Client: A tryptophan sits on one strand of my target, an acylphosphatase from Primorskyibacter. How does the nanobody meet it?

Target: MTRKIARKARVMGQVQGVAFRTWTQAEARKRDLHGWVRNNDDGSVSAMFIGPEDAVEEMLDRLRDGPGAAAVRDIEVEKLPASPDISGFEITG

Starting nanobody: QVQLVESGGGLVQAGGSLRLSCAASGFTSYIDMMAWYRQAPGKEREWVAAIITGSGETKYADSVKGRFTISRDNAKNTVYLQMNSLKPEDTAVYYCYVAAEYSYWGQGTQVTVSA

This is the structural model for those sequences.
């Protein structure tokens, strides 16, 4: 039970075409996290996670595993100042 | 090249209004969110207002609700912050933020509200 935080992640590796975005959405929703996830043109996946610190940290740990077909090589995480309390967790592209 | 060009800051008396603009250019990736943050001297940067591209949803920090309005001109890729009923505690450097494949930050524009 901690303060709400926002973390923007960029996930690199074999992470597109492997159901990464739908997996991320499901995992984030399980944790009541808000934000979004999308494919980038360079083959990486970007996501924004907003919620309690414990849940966001757990979600970031889960990203390192990814779904079974994914091969995560690296994750860049940026700490943002408190972000808006937006609705839901959506795939945006 | 990606550029964020902020304008509209300045000195204003309490009760007054200012309109901030941030023109975003050079983006080839989808923009997920455009937002304004601010930082007063000696304080942490804090979120002020955001607009979500897909849903058009706007959100505001409690301290500015009813006084500030964020809007976006999609044709110009420009986000605005209309600030009404300004108070001395609104004094800060206001930063434009764009969430796309990376986080992009403007250089900031000073807003000073005198009593």
């Amino acid at each position: 039970m901690t303060r709400k935080i926002a973390r923007k992640a960029r996930v690199m590796g074999q992470v597109q075409g492997v159901a990464f975005r739908t997996w991320t959405q499901a995992e984030a929703r399980k944790r009541d996290l808000h934000g979004w996830v999308r494919n980038n043109d360079d083959g990486s996946v970007s996501a924004m996670f907003i919620g309690p610190e414990d849940a966001v940290e757990e979600m970031l740990d889960r990203l390192r595993d990814g779904p079974g077909a994914a091969a995560v090589r690296d994750i860049e995480v940026e700490k943002l100042p408190a972000s808006p309390d937006i609705s839901g967790f959506e795939i945006t592209g | 090249q990606v550029q964020l060009v902020e304008s509209g800051g300045g000195l204003v008396q309490a009760g007054g209004s200012l309109r901030l603009s941030c023109a975003a250019s050079g983006f080839t990736s989808y923009i997920d969110m455009m937002a304004w943050y601010r930082q007063a001297p000696g304080k942490e940067r804090e979120w002020v207002a955001a607009i979500i591209t897909g849903s058009g949803e706007t959100k505001y920090a409690d301290s500015v609700k009813g006084r500030f309005t964020i809007s976006r001109d999609n044709a110009k890729n420009t986000v605005y912050l209309q600030m009404n009923s300004l108070k001395p505690e609104d004094t800060a450097v206001y930063y434009c933020y764009v969430a796309a494949e990376y986080s992009y930050w403007g250089q900031g524009t000073q807003v000073t509200v005198s009593a």

Consultant: With sequential numbering along each chain, binder Asp32, Met33 and Ala99 lie against target Trp36. CDR3 reaches neighboring strands, while CDR2 and the framework meet the target's loop from Leu80 to Ser87. Every structure and binding outcome here is a computer prediction, not a measurement.

Client: Does Tyr97Leu/Ser103Asp in the binder sacrifice binding strength?

Consultant: Yes, predicted strength falls sharply, with no reliable pose. In CDR3, Tyr97 packs against target Leu80 and Ser103 hydrogen-bonds to target Glu78. Aspartate could repel that glutamate, but either substitution may be responsible.

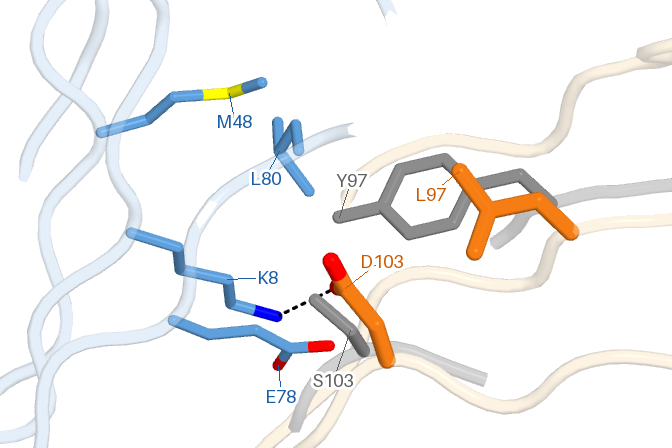
Ser103Asp/Tyr97Leu near target Glu78 and Leu80, with old side chains gray, new ones orange and target residues blue. Only one of the repeated predictions is pictured each time, with dashes for its possible hydrogen bonds; the description keeps to bonds found in a majority of the models.

Client: True or false: with Met33Phe/Glu101His, the binder no longer binds as well as the incumbent, our best design so far.

Consultant: True, predicted binding is far weaker. Met33 in CDR1 ordinarily touches target Trp36, while Glu101 in CDR3 meets target Asn40 and Ser46. The rings may fit poorly, but there is no trustworthy pose to check.

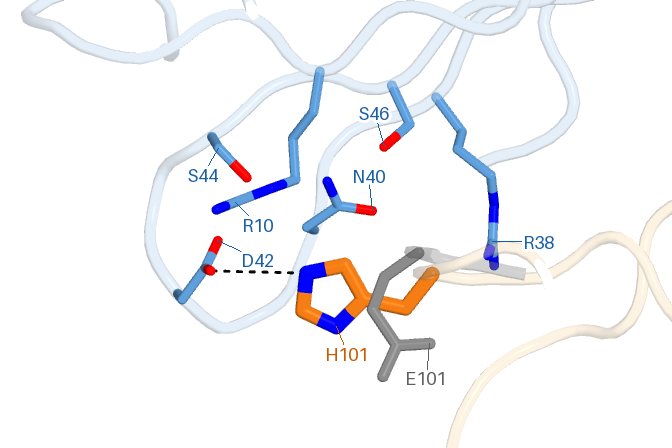
Glu101His near target Arg10, Asn40 and Ser46.

Client: Rate Ala100Ser as positive, negative or null for affinity.

Consultant: Null, by prediction. Either CDR3 residue hydrogen-bonds to target Lys8 through its backbone, which needs no particular side chain. Binder Asp32 loses its hydrogen bond to Trp36 at no evident cost.

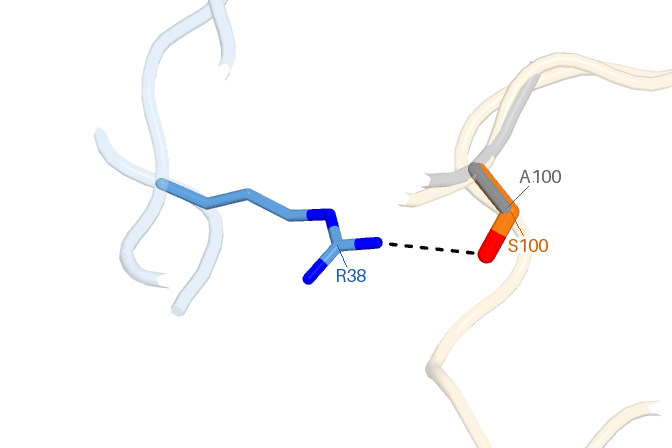
Ala100Ser beside target Arg38.

Client: What is the expected outcome of Asp32Asn/Tyr102Phe?

Consultant: Likely comparable to the incumbent. In CDR1, Asn32 trades a salt bridge with target Arg38 for a hydrogen bond and still packs against Trp36. In CDR3, Phe102 rests on target Arg10 as tyrosine does, suggesting the hydroxyl is dispensable.

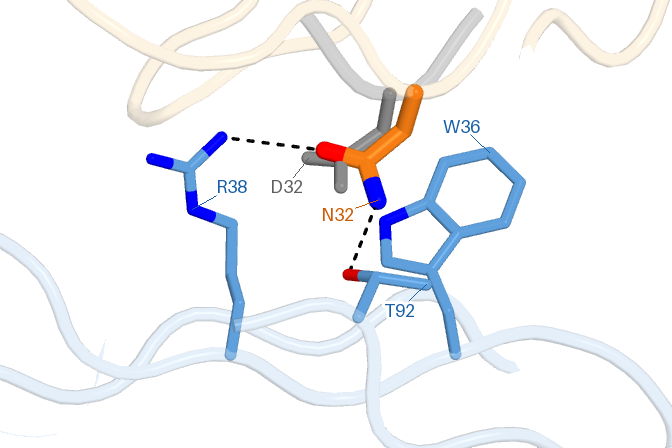
Asp32Asn among target Trp36, Arg38 and Thr92.

Client: Does Gly54Ser/Glu101Arg weaken binding?

Consultant: No, it is predicted to strengthen it, and this mutant becomes the incumbent. Ser54 in CDR2 touches target Thr92, where glycine has no steady contact. Arg101 trades a backbone bond to target Ser46 for one to Lys8 and forms salt bridges with target Asp41 and Asp42. Matching that acidic loop plausibly helps, though neither substitution is isolated.

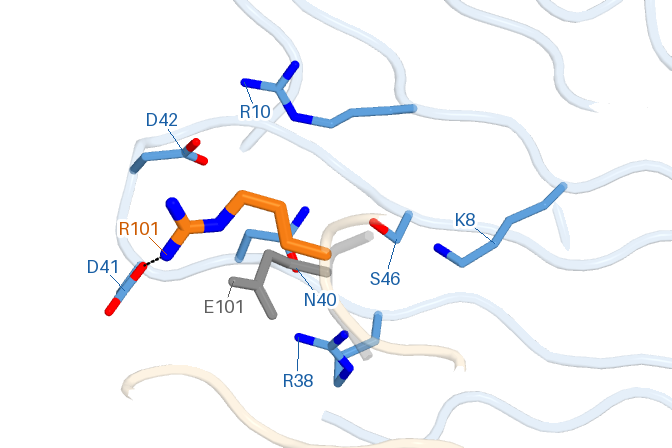
Glu101Arg near target Lys8, Asn40, Asp41 and Asp42.

Client: Is the Met33Val mutant worse at binding than the incumbent?

Consultant: Yes, far worse in the prediction, with no dependable pose. Flexible methionine lies against target Trp36; valine, shorter and branched near the backbone, probably cannot fit the same way.

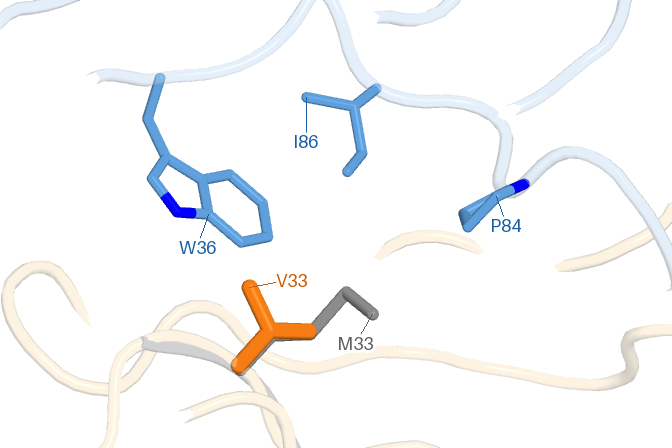
Met33Val laid onto the earlier design's pose, near target Trp36, Pro84 and Ile86.

Client: Does Asp32Glu/Tyr97Ile sacrifice binding strength?

Consultant: Yes, heavily by prediction, and no convincing pose emerges. Glutamate keeps the charge facing target Arg38 but lengthens the side chain, while isoleucine removes the ring against target Leu80. Either could spoil the fit.

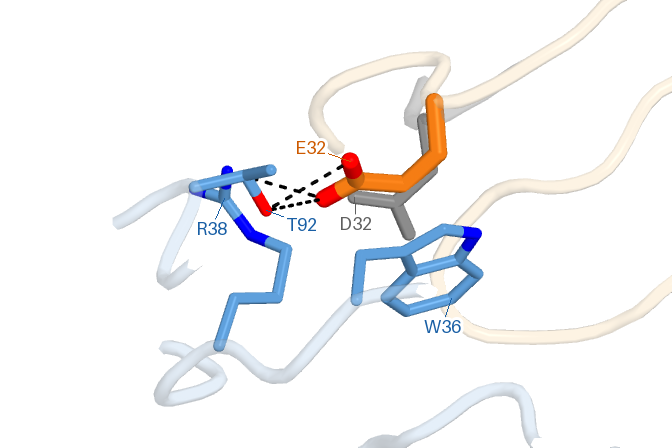
Asp32Glu near target Trp36, Arg38 and Thr92.

Client: True or false: with Ala100Ser/Tyr102Asp, the binder no longer matches the incumbent.

Consultant: False; it is predicted to bind better, and both substitutions carry forward. Ser100 keeps the backbone bond to target Lys8, while Asp102 replaces ring packing on target Arg10 with a salt bridge. Since Ala100Ser alone is neutral in the starting design, the charge pairing is the likelier cause.

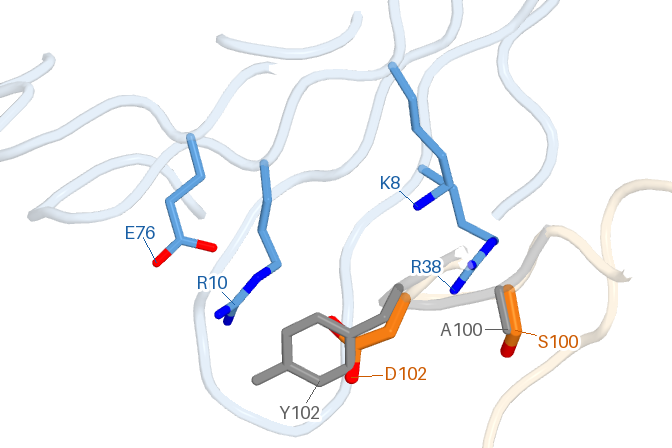
Tyr102Asp/Ala100Ser near target Lys8, Arg10 and Arg38.

Client: How would you rate Tyr30Asp/Asp32Asn for affinity?

Consultant: Negative, the prediction says. CDR1 loses both Tyr30's packing and Asp32's salt bridge with target Arg38, although the replacements hydrogen-bond to it and Asn32 packs there. Binder Met33 also leaves Trp36. Asn32 is tolerated in an earlier mutant, so I suspect the missing ring.

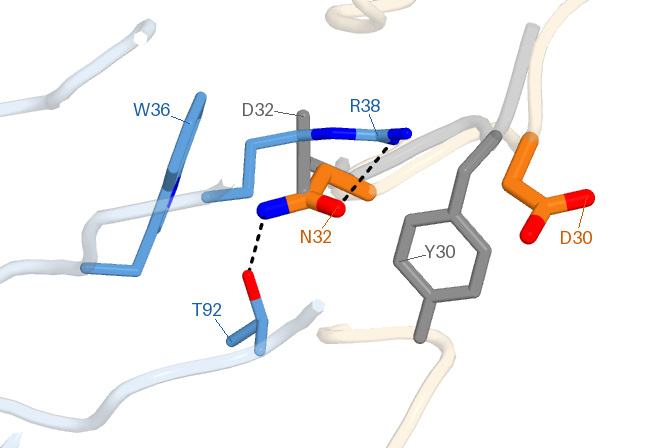
Asp32Asn/Tyr30Asp beside target Trp36, Arg38 and Thr92.

Client: Report the expected outcome of Asp32Glu/Ser103Arg.

Consultant: Likely severely impaired, without a credible pose. Arginine might seem to suit target Glu78, but it is much bulkier than the serine bonded there. Glutamate again lengthens the partner of target Arg38, so the blame stays unassigned.

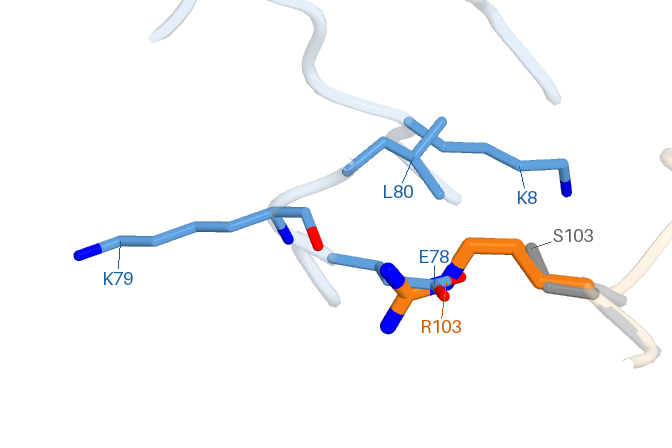
Ser103Arg laid onto the earlier design's pose, near target Lys8, Glu78 and Leu80.

Client: Does Ala50Asn weaken binding?

Consultant: No, predicted binding is much stronger, making this the incumbent. Alanine at this CDR2 position has no steady contact, whereas asparagine's amide reaches the backbone of target Asp85. Binder Glu57 also gains a bond to target Ser87's backbone, and Asp32 packs against Arg38. Securing the loop's main chain probably explains the gain.

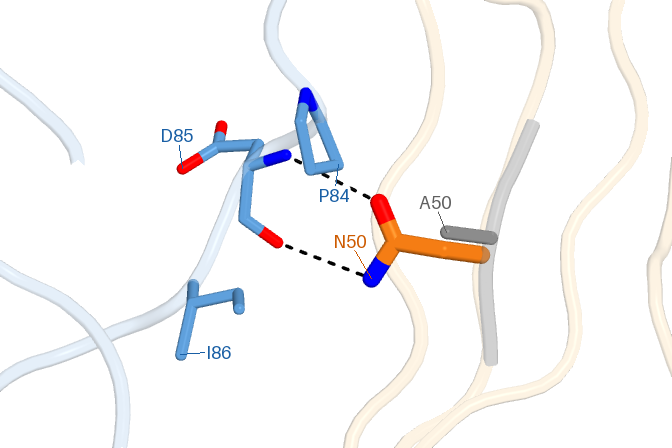
Ala50Asn beside target Pro84, Asp85 and Ile86.

Client: Is Ser100Leu worse than the incumbent?

Consultant: Yes, much worse as modelled. The backbone bond to target Lys8 survives, but binder Tyr30, Met33 and Ser54 lose their packing on target Arg38, Trp36 and Thr92, respectively. Leucine's bulk seems to shift the interface where alanine and serine fit.

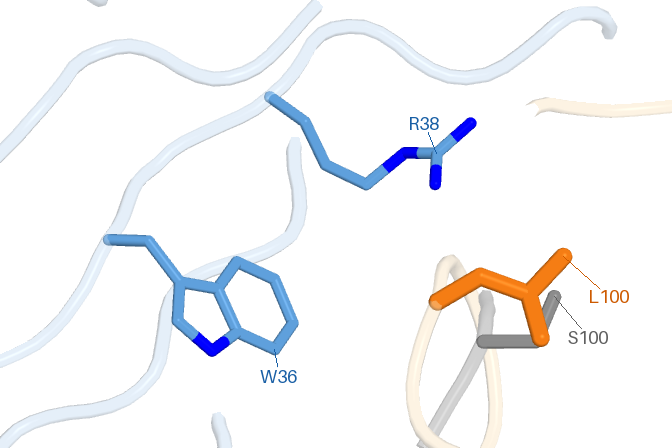
Ser100Leu near target Trp36 and Arg38.

Client: Does Asn50Ala/Arg101Glu sacrifice strength?

Consultant: Yes, a great deal of predicted strength. Ala50 touches target Pro84 but cannot make the bond to Asp85. Glu101 loses the salt bridge to target Asp42 and shifts its backbone bond from Lys8 to Ser46. Removing Asn50 undoes a large gain, so glutamate's share is unclear.

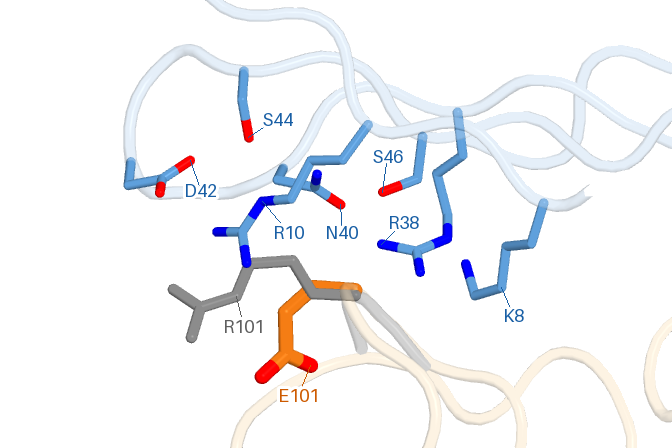
Arg101Glu near target Lys8, Arg10, Asp42 and Ser46.

Client: True or false: with Ser54Asp, the binder falls behind the incumbent.

Consultant: False; predicted binding is about equal, and serine stays. Both residues touch target Thr92, and the added charge finds no partner. Binder Asp32 loses its packing on Arg38 without apparent penalty.

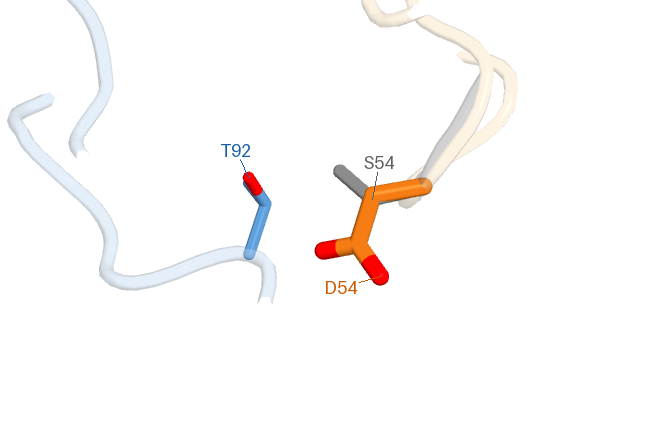
Ser54Asp beside target Thr92.

Client: Rate Tyr97Arg/Arg101Tyr for affinity.

Consultant: Strongly negative by prediction, with no reliable pose. The swap puts a charge where a ring meets hydrophobic target Leu80, and removes the charge paired with target Asp42. Both look unfavorable, but they cannot be separated.

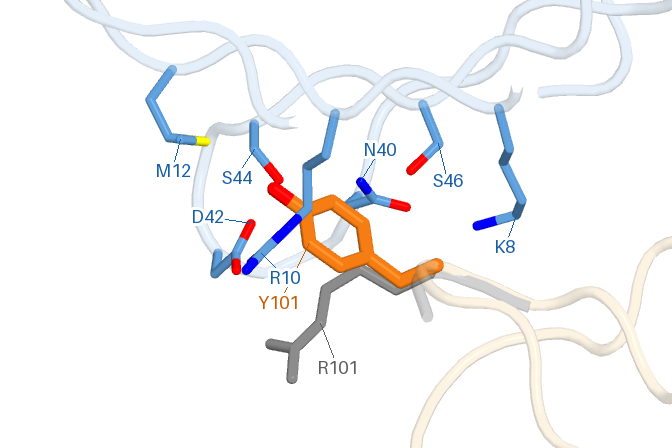
Arg101Tyr laid onto the earlier design's pose, near target Arg10, Asn40 and Asp42.

Client: What outcome do you expect from Asn50Thr/Glu57Asn?

Consultant: Likely impaired. Thr50 only grazes the target loop, losing the Asp85 bond. Asn57, also in CDR2, bonds to target Glu90 instead of Ser87, and binder Met33 slips off Trp36. The shorter side chains apparently hold the loop less well.

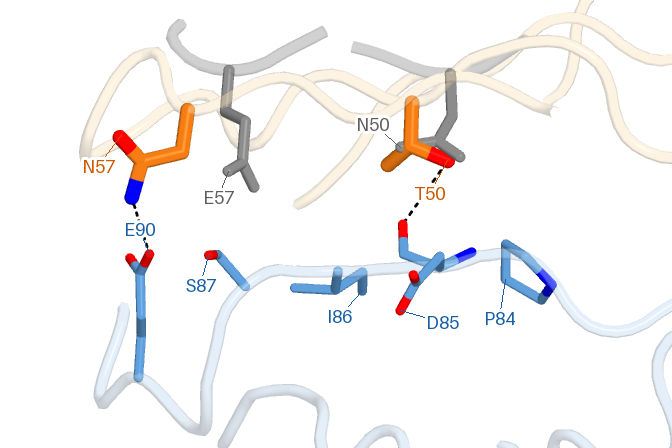
Asn50Thr/Glu57Asn near target Asp85, Ser87 and Glu90.

Client: Does Met33Ala/Arg101Gln weaken binding?

Consultant: Yes, according to the prediction. Ala33 still touches target Trp36 but misses Pro84, and Gln101 offers target Asp42 a hydrogen bond in place of a salt bridge. Either loss could matter. A pose survives here, hinting that valine's trouble at 33 involves branching as well as length.

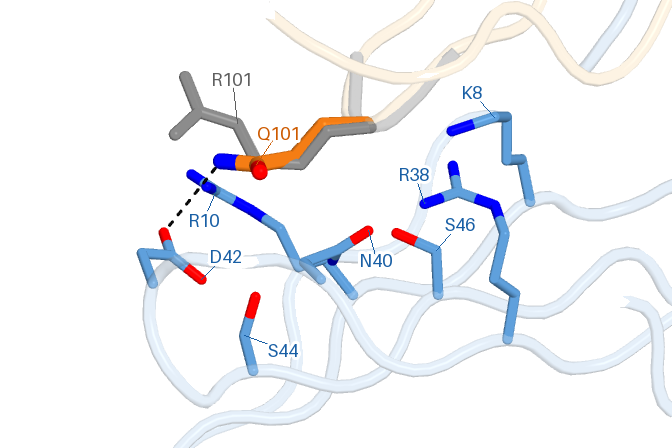
Arg101Gln near target Lys8, Arg10, Asn40 and Asp42.

Client: Which design comes out best overall?

Consultant: The one carrying Ala50Asn/Gly54Ser/Ala100Ser/Glu101Arg/Tyr102Asp. It is predicted to bind far better than the start, with a confidently modelled interface.

Final nanobody: QVQLVESGGGLVQAGGSLRLSCAASGFTSYIDMMAWYRQAPGKEREWVANIITSSGETKYADSVKGRFTISRDNAKNTVYLQMNSLKPEDTAVYYCYVASRDSYWGQGTQVTVSA

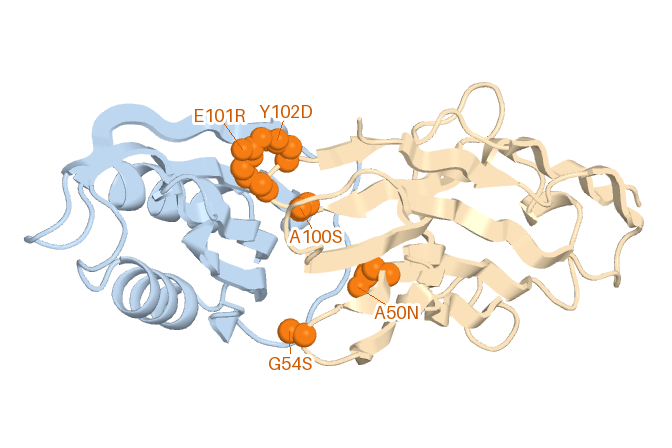
The final complex, with target pale blue, binder pale orange and side chains that differ from the start as orange spheres.

Client: So what does this target want from a binder?

Consultant: The predictions favor polar side chains that reach its loop, above all Asn50 at target Asp85's backbone, with Glu57 at target Ser87. They favor complementary charges in CDR3, Arg101 for target Asp42 and Asp102 for target Arg10, though each arrives alongside another substitution. Around target Trp36 and Arg38, they favor Met33, a ring at binder position 30 and aspartate or perhaps asparagine at 32. Position 100 should stay small, while 54 accepts serine or aspartate.

The clearest things to avoid are valine at 33 and leucine at 100. Every mutant that introduces Glu32, or replaces Tyr97 against target Leu80 or Ser103 against target Glu78, also fares far worse in the predictions, but those substitutions always come in pairs, so the individual warnings are less certain.